A phenylalanine on the first helix of the target, a bacterial DNA methylase N-4/N-6 domain-containing protein, sat amid a broad hydrophobic surface bordered by an exposed strand. A 64-residue minibinder laid its own strands across this surface. All structures here were modelled, and computation rather than experiment decided whether each change strengthened binding, weakened it or left it alone.

Target sequence: MLGVEAFLDEMQKVANEAYRVLKKGKMCAVMIGDVRKCGKVIPLGFRMMECFLQAGFANKEIIIKEQHNCRSTDYWEKQNNNFLILAHEYIFVFQK

Starting binder sequence: MRFNVSELEPGEPYRYRTFQADPDGLIRIGLRRELDGTVHIAALARLPGGALVPVRIIVEDVED

The two are predicted to dock like this:
Amino acid sequence: MLGVEAFLDEMQKVANEAYRVLKKGKMCAVMIGDVRKCGKVIPLGFRMMECFLQAGFANKEIIIKEQHNCRSTDYWEKQNNNFLILAHEYIFVFQK
Amino acid sequence: MRFNVSELEPGEPYRYRTFQADPDGLIRIGLRRELDGTVHIAALARLPGGALVPVRIIVEDVED
Repeated sequence: MLGVEAFLDEMQKVANEAYRVLKKGKMCAVMIGDVRKCGKVIPLGFRMMECFLQAGFANKEIIIKEQHNCRSTDYWEKQNNNFLILAHEYIFVFQK
Repeated sequence: MRFNVSELEPGEPYRYRTFQADPDGLIRIGLRRELDGTVHIAALARLPGGALVPVRIIVEDVED
């Protein structure tokens, strides 16, 4: 079982339940960032967005937040990698 | 994970569930109902390769 897919399977269930319990016209906000694994970016932000859209939500806002205190910055610099630093988070605002 | 909102007392500590993502992987999802009626969901996953993914979800007015 792939850990990313297992996580997203559980997140789909969360999205479905959030949609079910939320009053019509009200908002649900999701804060999540992407991760890098073995030199590849795993686009968890967009995968999470898809979970909530599949649950029935509409995107009201998509906000990209710059992280100013990114702990992984020192790690990547020490590794001397040819990667851009992941220093962002998404805030999705969904509406029922 | 199923929300039983009627079982969540406002102001009580997070109720957590843990799911196995890999043989040694971990997904932890916590639910808490705030005094203002919103539901906060905190999720943390350890993905293969050791990456930690924190997630925060805030659900506005919910129906019981």

## Mutant 1

In the binder, leucine 47 was changed to proline and valine 62 to leucine. Leu47, on the third strand, had touched target Val4, while Val62, in the tail, had rested against target Val21.

In summary, the pair was a predicted setback, and the starting binder remained the working design. No reliable placement of this mutant emerged, so contacts could not explain the result. Proline lacks a backbone NH and may have disturbed the strand, but neither change was tested alone.

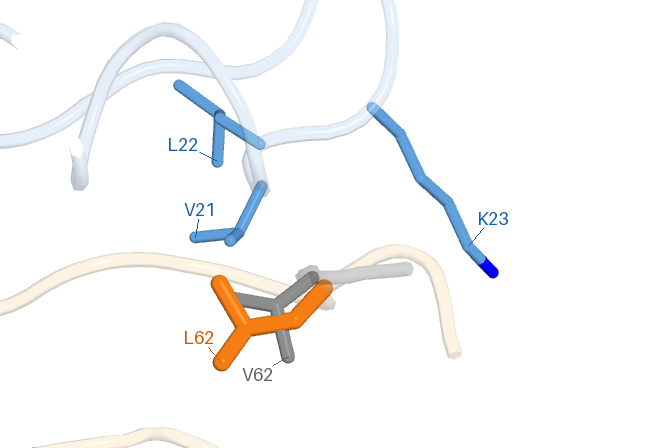
Valine 62 to leucine beside target Val21, Leu22 and Lys23, with the old side chain gray, the new one orange and target residues blue. Only one of the repeated predictions is pictured each time, with dashes for its possible hydrogen bonds; the text goes by what most predictions agree on, which may be fewer bonds.

## Mutant 2

Phenylalanine 19, on the binder's first strand, was changed to valine. Its ring had lain against target Glu10.

Relative to the working design, this mutant was predicted to bind better, and Val19 was carried forward. Valine still touched Glu10, so the contacts offered no clear reason. A small, branched residue that favors strands may have suited this spot better than a bulky ring beside a charged group.

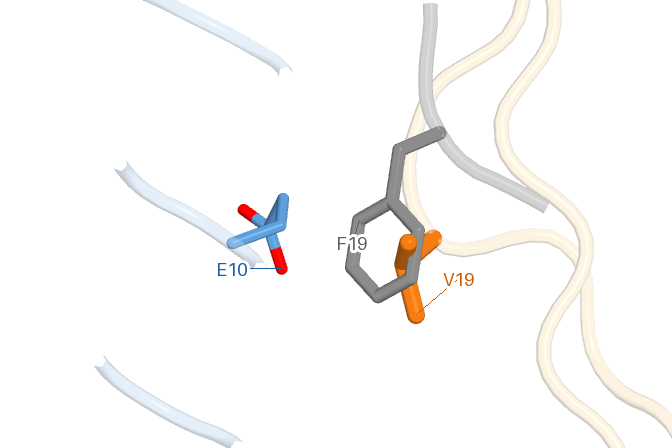
Phenylalanine 19 to valine, with target Glu10.

## Mutant 3

The binder's tail took two changes, aspartate 61 to tyrosine and glutamate 63 to glutamine. Asp61 had touched target Lys23 and formed a salt bridge with Lys26, and Glu63 had also leaned on Lys23.

The pair appeared to impair modelled binding and was dropped. Both positions kept their backbone hydrogen bonds, and Gln63 added contact with target Val21, but Tyr61 lost the salt bridge and the packing against Lys23. A bulky ring, or the removal of both negative charges near these lysines, may have been responsible.

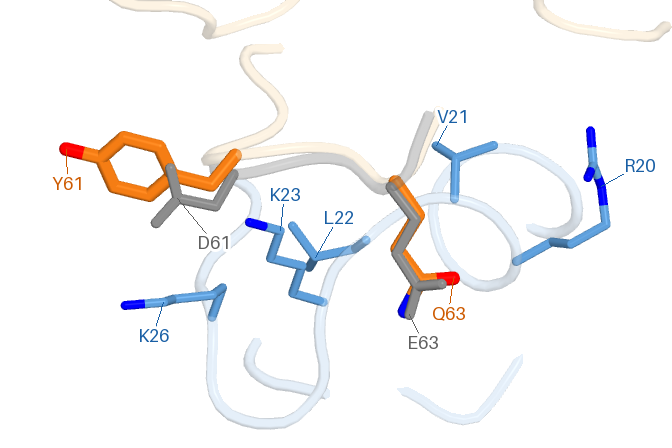
Aspartate 61 to tyrosine and glutamate 63 to glutamine, with target Arg20 through Lys23 and Lys26.

## Mutant 4

Binder alanine 45 was changed to serine and glutamate 60 to glutamine. Ala45, on the third strand, had touched target Phe7. Glu60, just past the fourth strand, had lain against target Lys26 and Met27 and hydrogen-bonded to the latter's backbone.

The computed verdict was a setback, and neither change was kept. The new residues made the same contacts, leaving the cause open. A polar hydroxyl beside Phe7 could have been costly, since burying it means giving up water.

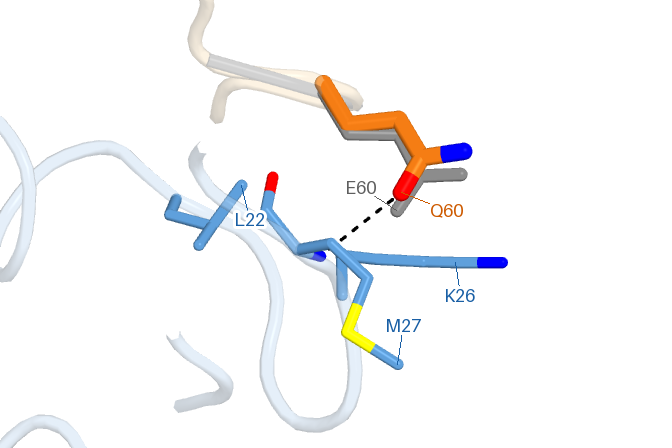
Glutamate 60 to glutamine, with target Leu22, Lys26 and Met27.

## Mutant 5

This mutant changed binder phenylalanine 3 to asparagine and glutamine 20 to tyrosine. Phe3, in the opening loop, had nestled against Glu17, Ala18 and Val21 of the target helix. Gln20, on the first strand, had only grazed target Leu2 and Ala6.

Compared with the working design, it was expected to bind far worse and was discarded. Asn3 merely brushed target Arg20, while Tyr20 met target Glu10 and binder Ile27 gained target Ala6. Losing the ring's hydrophobic hold on the helix was a likely cause, although Tyr20 may have contributed.

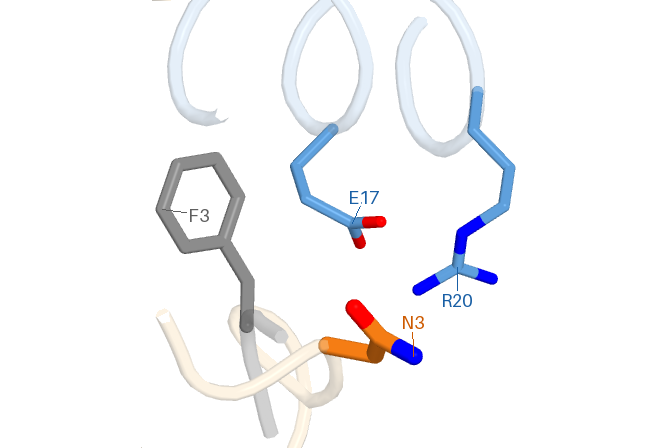
Phenylalanine 3 to asparagine near target Glu17 and Arg20, with the old binder laid onto the new pose.

## Mutant 6

Arginine 56, on the binder's fourth strand, was changed to asparagine. It had touched target Met31 and shared a backbone hydrogen bond with it.

The change appeared to have no real effect on predicted binding, so Arg56 stayed. Asn56 lost the packing but kept the hydrogen bond, suggesting that strand pairing mattered more here than the side chain.

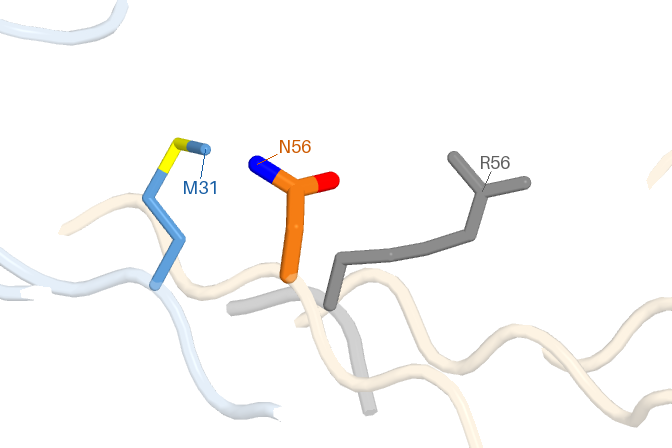
Arginine 56 to asparagine, with target Met31.

## Mutant 7

Binder glycine 25 was changed to valine and proline 54 to glutamate. Gly25, on the second strand, had made no lasting target contact, and Pro54, on the fourth, had scarcely reached target Met31 and Ile32.

The prediction came out as a large improvement, and both changes entered the working design. Val25 now touched target Gly3, while Glu54 stayed at the margin. Binder Arg2, Phe3 and Ala21 gained contacts along the target helix, though Leu47 lost target Val4, Val55 lost target Phe7 and Asp61 lost its salt bridge to Lys26. Glycine and proline are both poor strand formers, so replacing them may have steadied the sheet, but the credit could not be divided.

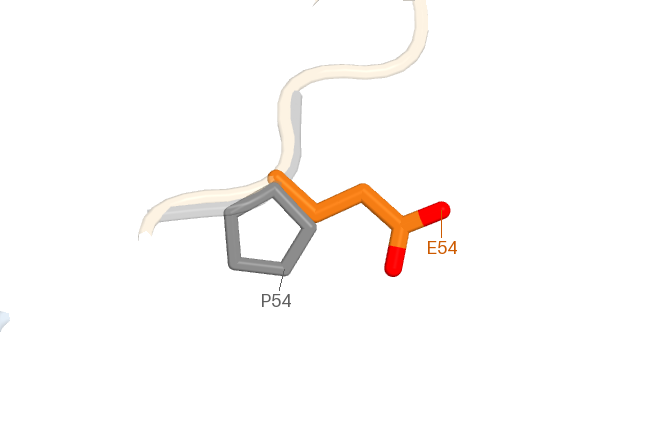
Proline 54 to glutamate, with no target residue close enough to be drawn.

## Mutant 8

Valine 55, on the binder's fourth strand, was changed to phenylalanine. It had sat against target Ile32 and Met48.

Relative to the working design, the mutant was predicted to bind about the same and was not adopted. The ring additionally reached target Phe7 and Met11, and binder Ala21 gained target Glu10, but binder Arg2 and Ile41 lost their packing on the helix. Local gains may have been offset by a shift elsewhere.

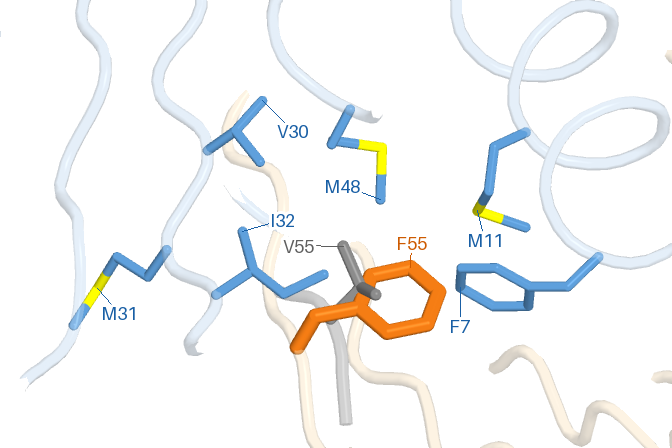
Valine 55 to phenylalanine among target Phe7, Met11, Val30, Met31, Ile32 and Met48.

## Mutant 9

Binder alanine 51 was changed to isoleucine and glutamate 60 to asparagine. Ala51, on the fourth strand, had touched target Val35, and Glu60 had contacted target Lys26 and Met27.

Together they appeared to improve computed binding, and both were kept. Ile51 reached target Lys37 as well as Val35, while Asn60 left Lys26 but preserved the hydrogen bonds to Met27. Binder Leu47, Val55 and Asp61 recovered the contacts lost in mutant 7. The larger hydrophobic side chain plausibly covered more surface, though its effect was not isolated.

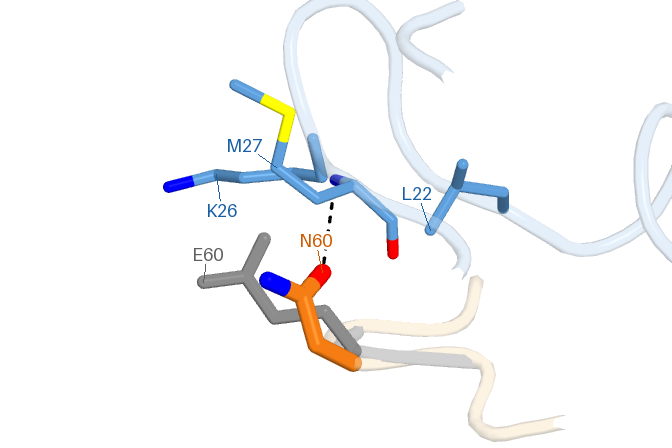
Glutamate 60 to asparagine, with target Leu22, Lys26 and Met27.

## Mutant 10

Binder aspartate 61, which by then formed salt bridges with target Lys23 and Lys26, was changed to glutamate.

In sum, this was a neutral change in the model, and Asp61 remained. Glu61 touched both lysines but bridged only to Lys26, which suggested that the Lys23 salt bridge added little.

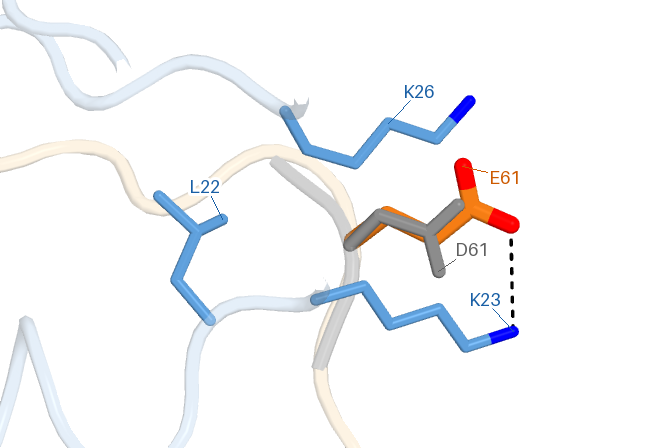
Aspartate 61 to glutamate, with target Leu22, Lys23 and Lys26.

## Mutant 11

Binder alanine 43 was changed to isoleucine and valine 59 to leucine. Ala43, on the third strand, had hardly reached target Met11, and Val59, on the fourth, had touched target Leu22.

Against the working design, this mutant was expected to bind better, and both changes were carried forward. Ile43 settled onto target Met11 and Val14, and Leu59 onto target Ala18, Leu22 and Cys28. Binder Met1 also gained Val14, while Val55 lost Phe7. One or both larger side chains probably filled spare hydrophobic space.

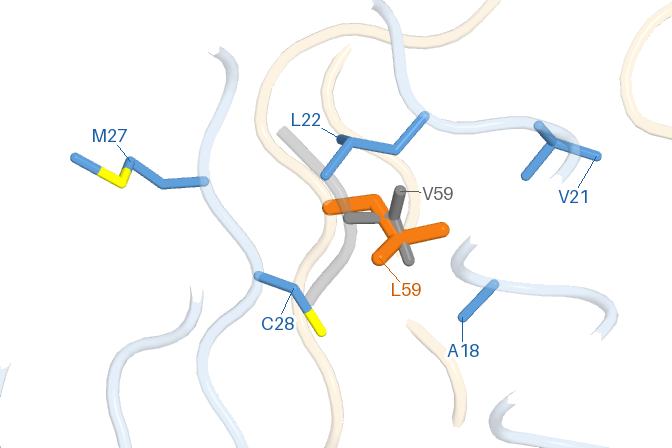
Valine 59 to leucine among target Ala18, Val21, Leu22, Met27 and Cys28.

## Mutant 12

Binder alanine 21 and arginine 56 were each changed to proline. Ala21, on the first strand, had touched target Ala6 and Glu10, and Arg56 had paired with target Met31.

The prolines appeared to leave predicted binding unchanged and were not kept. Both preserved their contacts, although binder Asp22, Leu47 and Val53 lost some helix packing. Pro56 retained the backbone hydrogen bond, presumably because this position supplied the carbonyl, which proline still has.

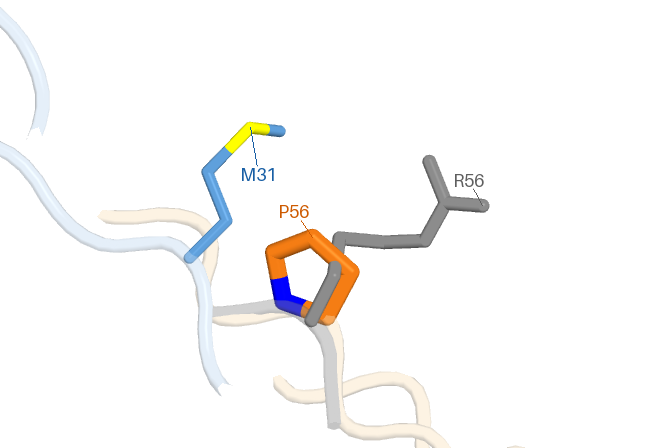
Arginine 56 to proline, with target Met31.

## Mutant 13

This mutant changed binder isoleucine 27 to valine and aspartate 61 to glutamate. Ile27, on the second strand, had pressed against target Phe7, Glu10 and Met11, and Asp61 had bridged target Lys23 and Lys26.

The computed result was neutral, so the working design stood. Val27 only skimmed its former neighbors, while Glu61 kept both salt bridges. The contacts did not explain why the looser packing was tolerated.

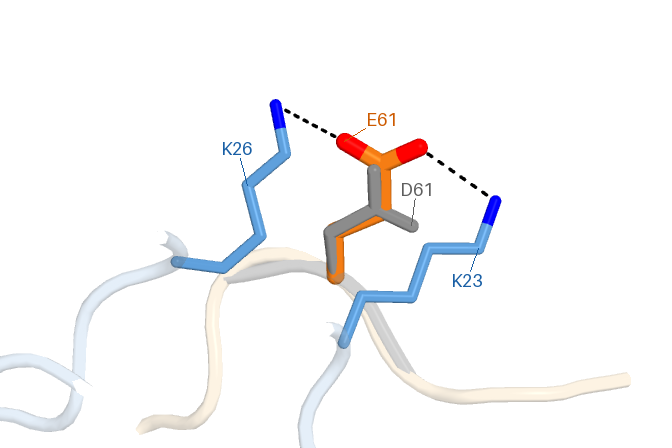
Aspartate 61 to glutamate, with target Lys23 and Lys26.

## Mutant 14

Binder valine 55 was changed to tyrosine and asparagine 60 to isoleucine. Val55 had touched target Ile32 and Met48, and the Asn60 side chain had hydrogen-bonded to the backbone of target Met27.

Relative to the working design, the mutant was predicted to bind worse and was set aside. Tyr55 contacted target Phe7, Ile32 and Leu44 and hydrogen-bonded to the Gly33 backbone, but left Met48. Binder Ile43 gained Phe7, whereas Leu47 and Val53 lost packing, and Ile60 could not make the side-chain hydrogen bond. Either that missing bond or displacement by the tyrosine could have caused the decline.

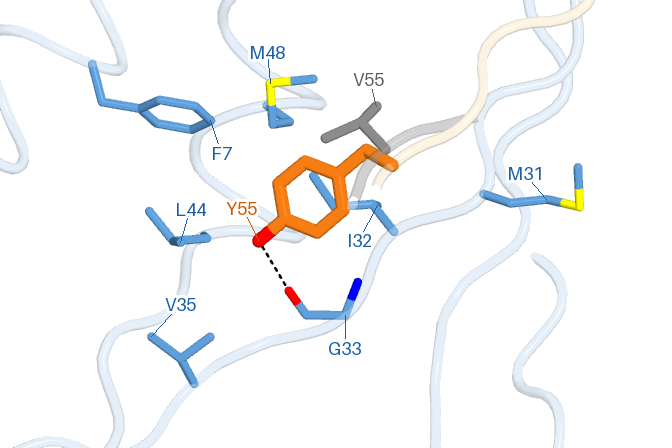
Valine 55 to tyrosine, with target residues including Phe7, Ile32, Gly33, Leu44 and Met48.

## Mutant 15

Binder aspartate 61, the salt-bridge partner of target Lys23 and Lys26, was changed to glutamine.

This appeared to make no difference to modelled binding, and Asp61 was retained. Gln61 kept the backbone hydrogen bond, touched both lysines and hydrogen-bonded to Lys26. A neutral polar group therefore seemed able to stand in for the charge.

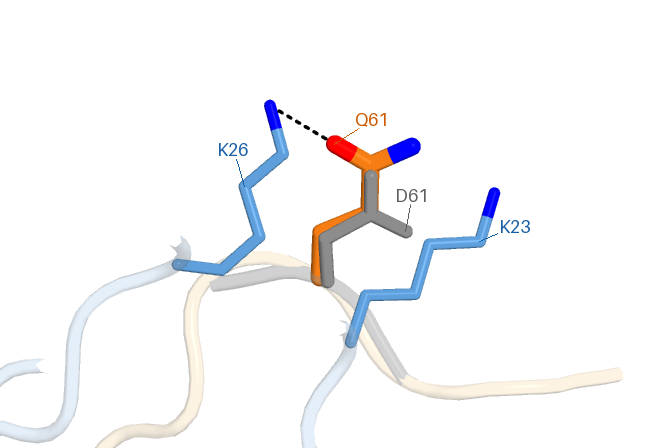
Aspartate 61 to glutamine, with target Lys23 and Lys26.

## Mutant 16

Binder arginine 2 was changed to lysine and asparagine 60 back to glutamate. Arg2, in the opening loop, had sat near the like charge of target Arg20, and Asn60 had bonded to target Met27.

Overall, the pair was predicted to be neutral and was not adopted. Lys2 left a positive charge near Arg20. Glu60 kept the Met27 bonds and touched target Lys26, while binder Asp61 lost its bridge to that lysine and Met1 lost target Val14. This hinted that either residue could serve at position 60.

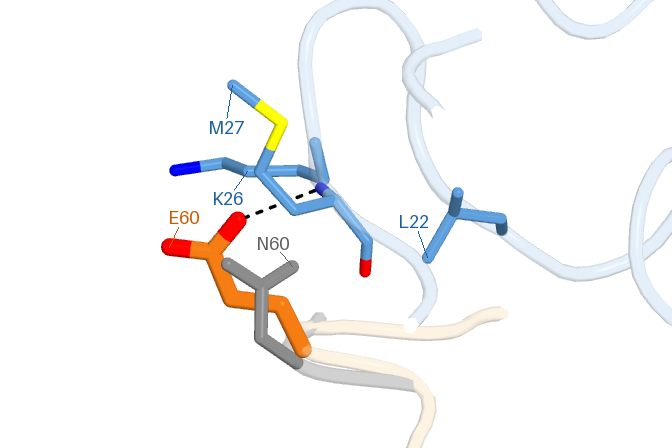
Asparagine 60 to glutamate, with target Leu22, Lys26 and Met27.

The best design overall was mutant 11, carrying Val19, Val25, Ile43, Ile51, Glu54, Leu59 and Asn60. It was predicted to bind far better than the start, with a confidently modelled interface.

Final binder sequence: MRFNVSELEPGEPYRYRTVQADPDVLIRIGLRRELDGTVHIAILARLPGGILVEVRIILNDVED

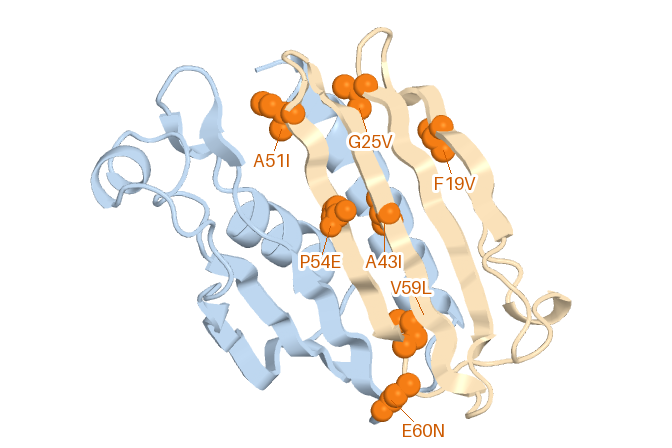
The whole final complex, with the target pale blue, the binder pale orange and side chains that differ from the start as orange spheres.

The predictions favored a binder with strand-forming residues and a well-filled hydrophobic face. Binder Phe3, Val25, Ile27, Ile43 and Ala45 covered the target's first helix, while Ile51, Val53, Val55, Ile57 and Leu59 extended that surface along the fourth strand. Valine was preferred to phenylalanine at position 19, whereas a ring at 55 brought no gain.

Backbone hydrogen bonds from binder positions 56, 58, 60, 61 and 63 followed the target's exposed strand and loop. Position 56 tolerated varied side chains, 60 appeared to accept asparagine or glutamate, and 61 accepted aspartate, glutamate or glutamine. Though the evidence came from paired changes, the predictions argued against losing the ring at 3, placing a polar group at 45 or tyrosine at 55, removing the negative charges at both 61 and 63, and using glycine at 25 or proline at 47 or 54.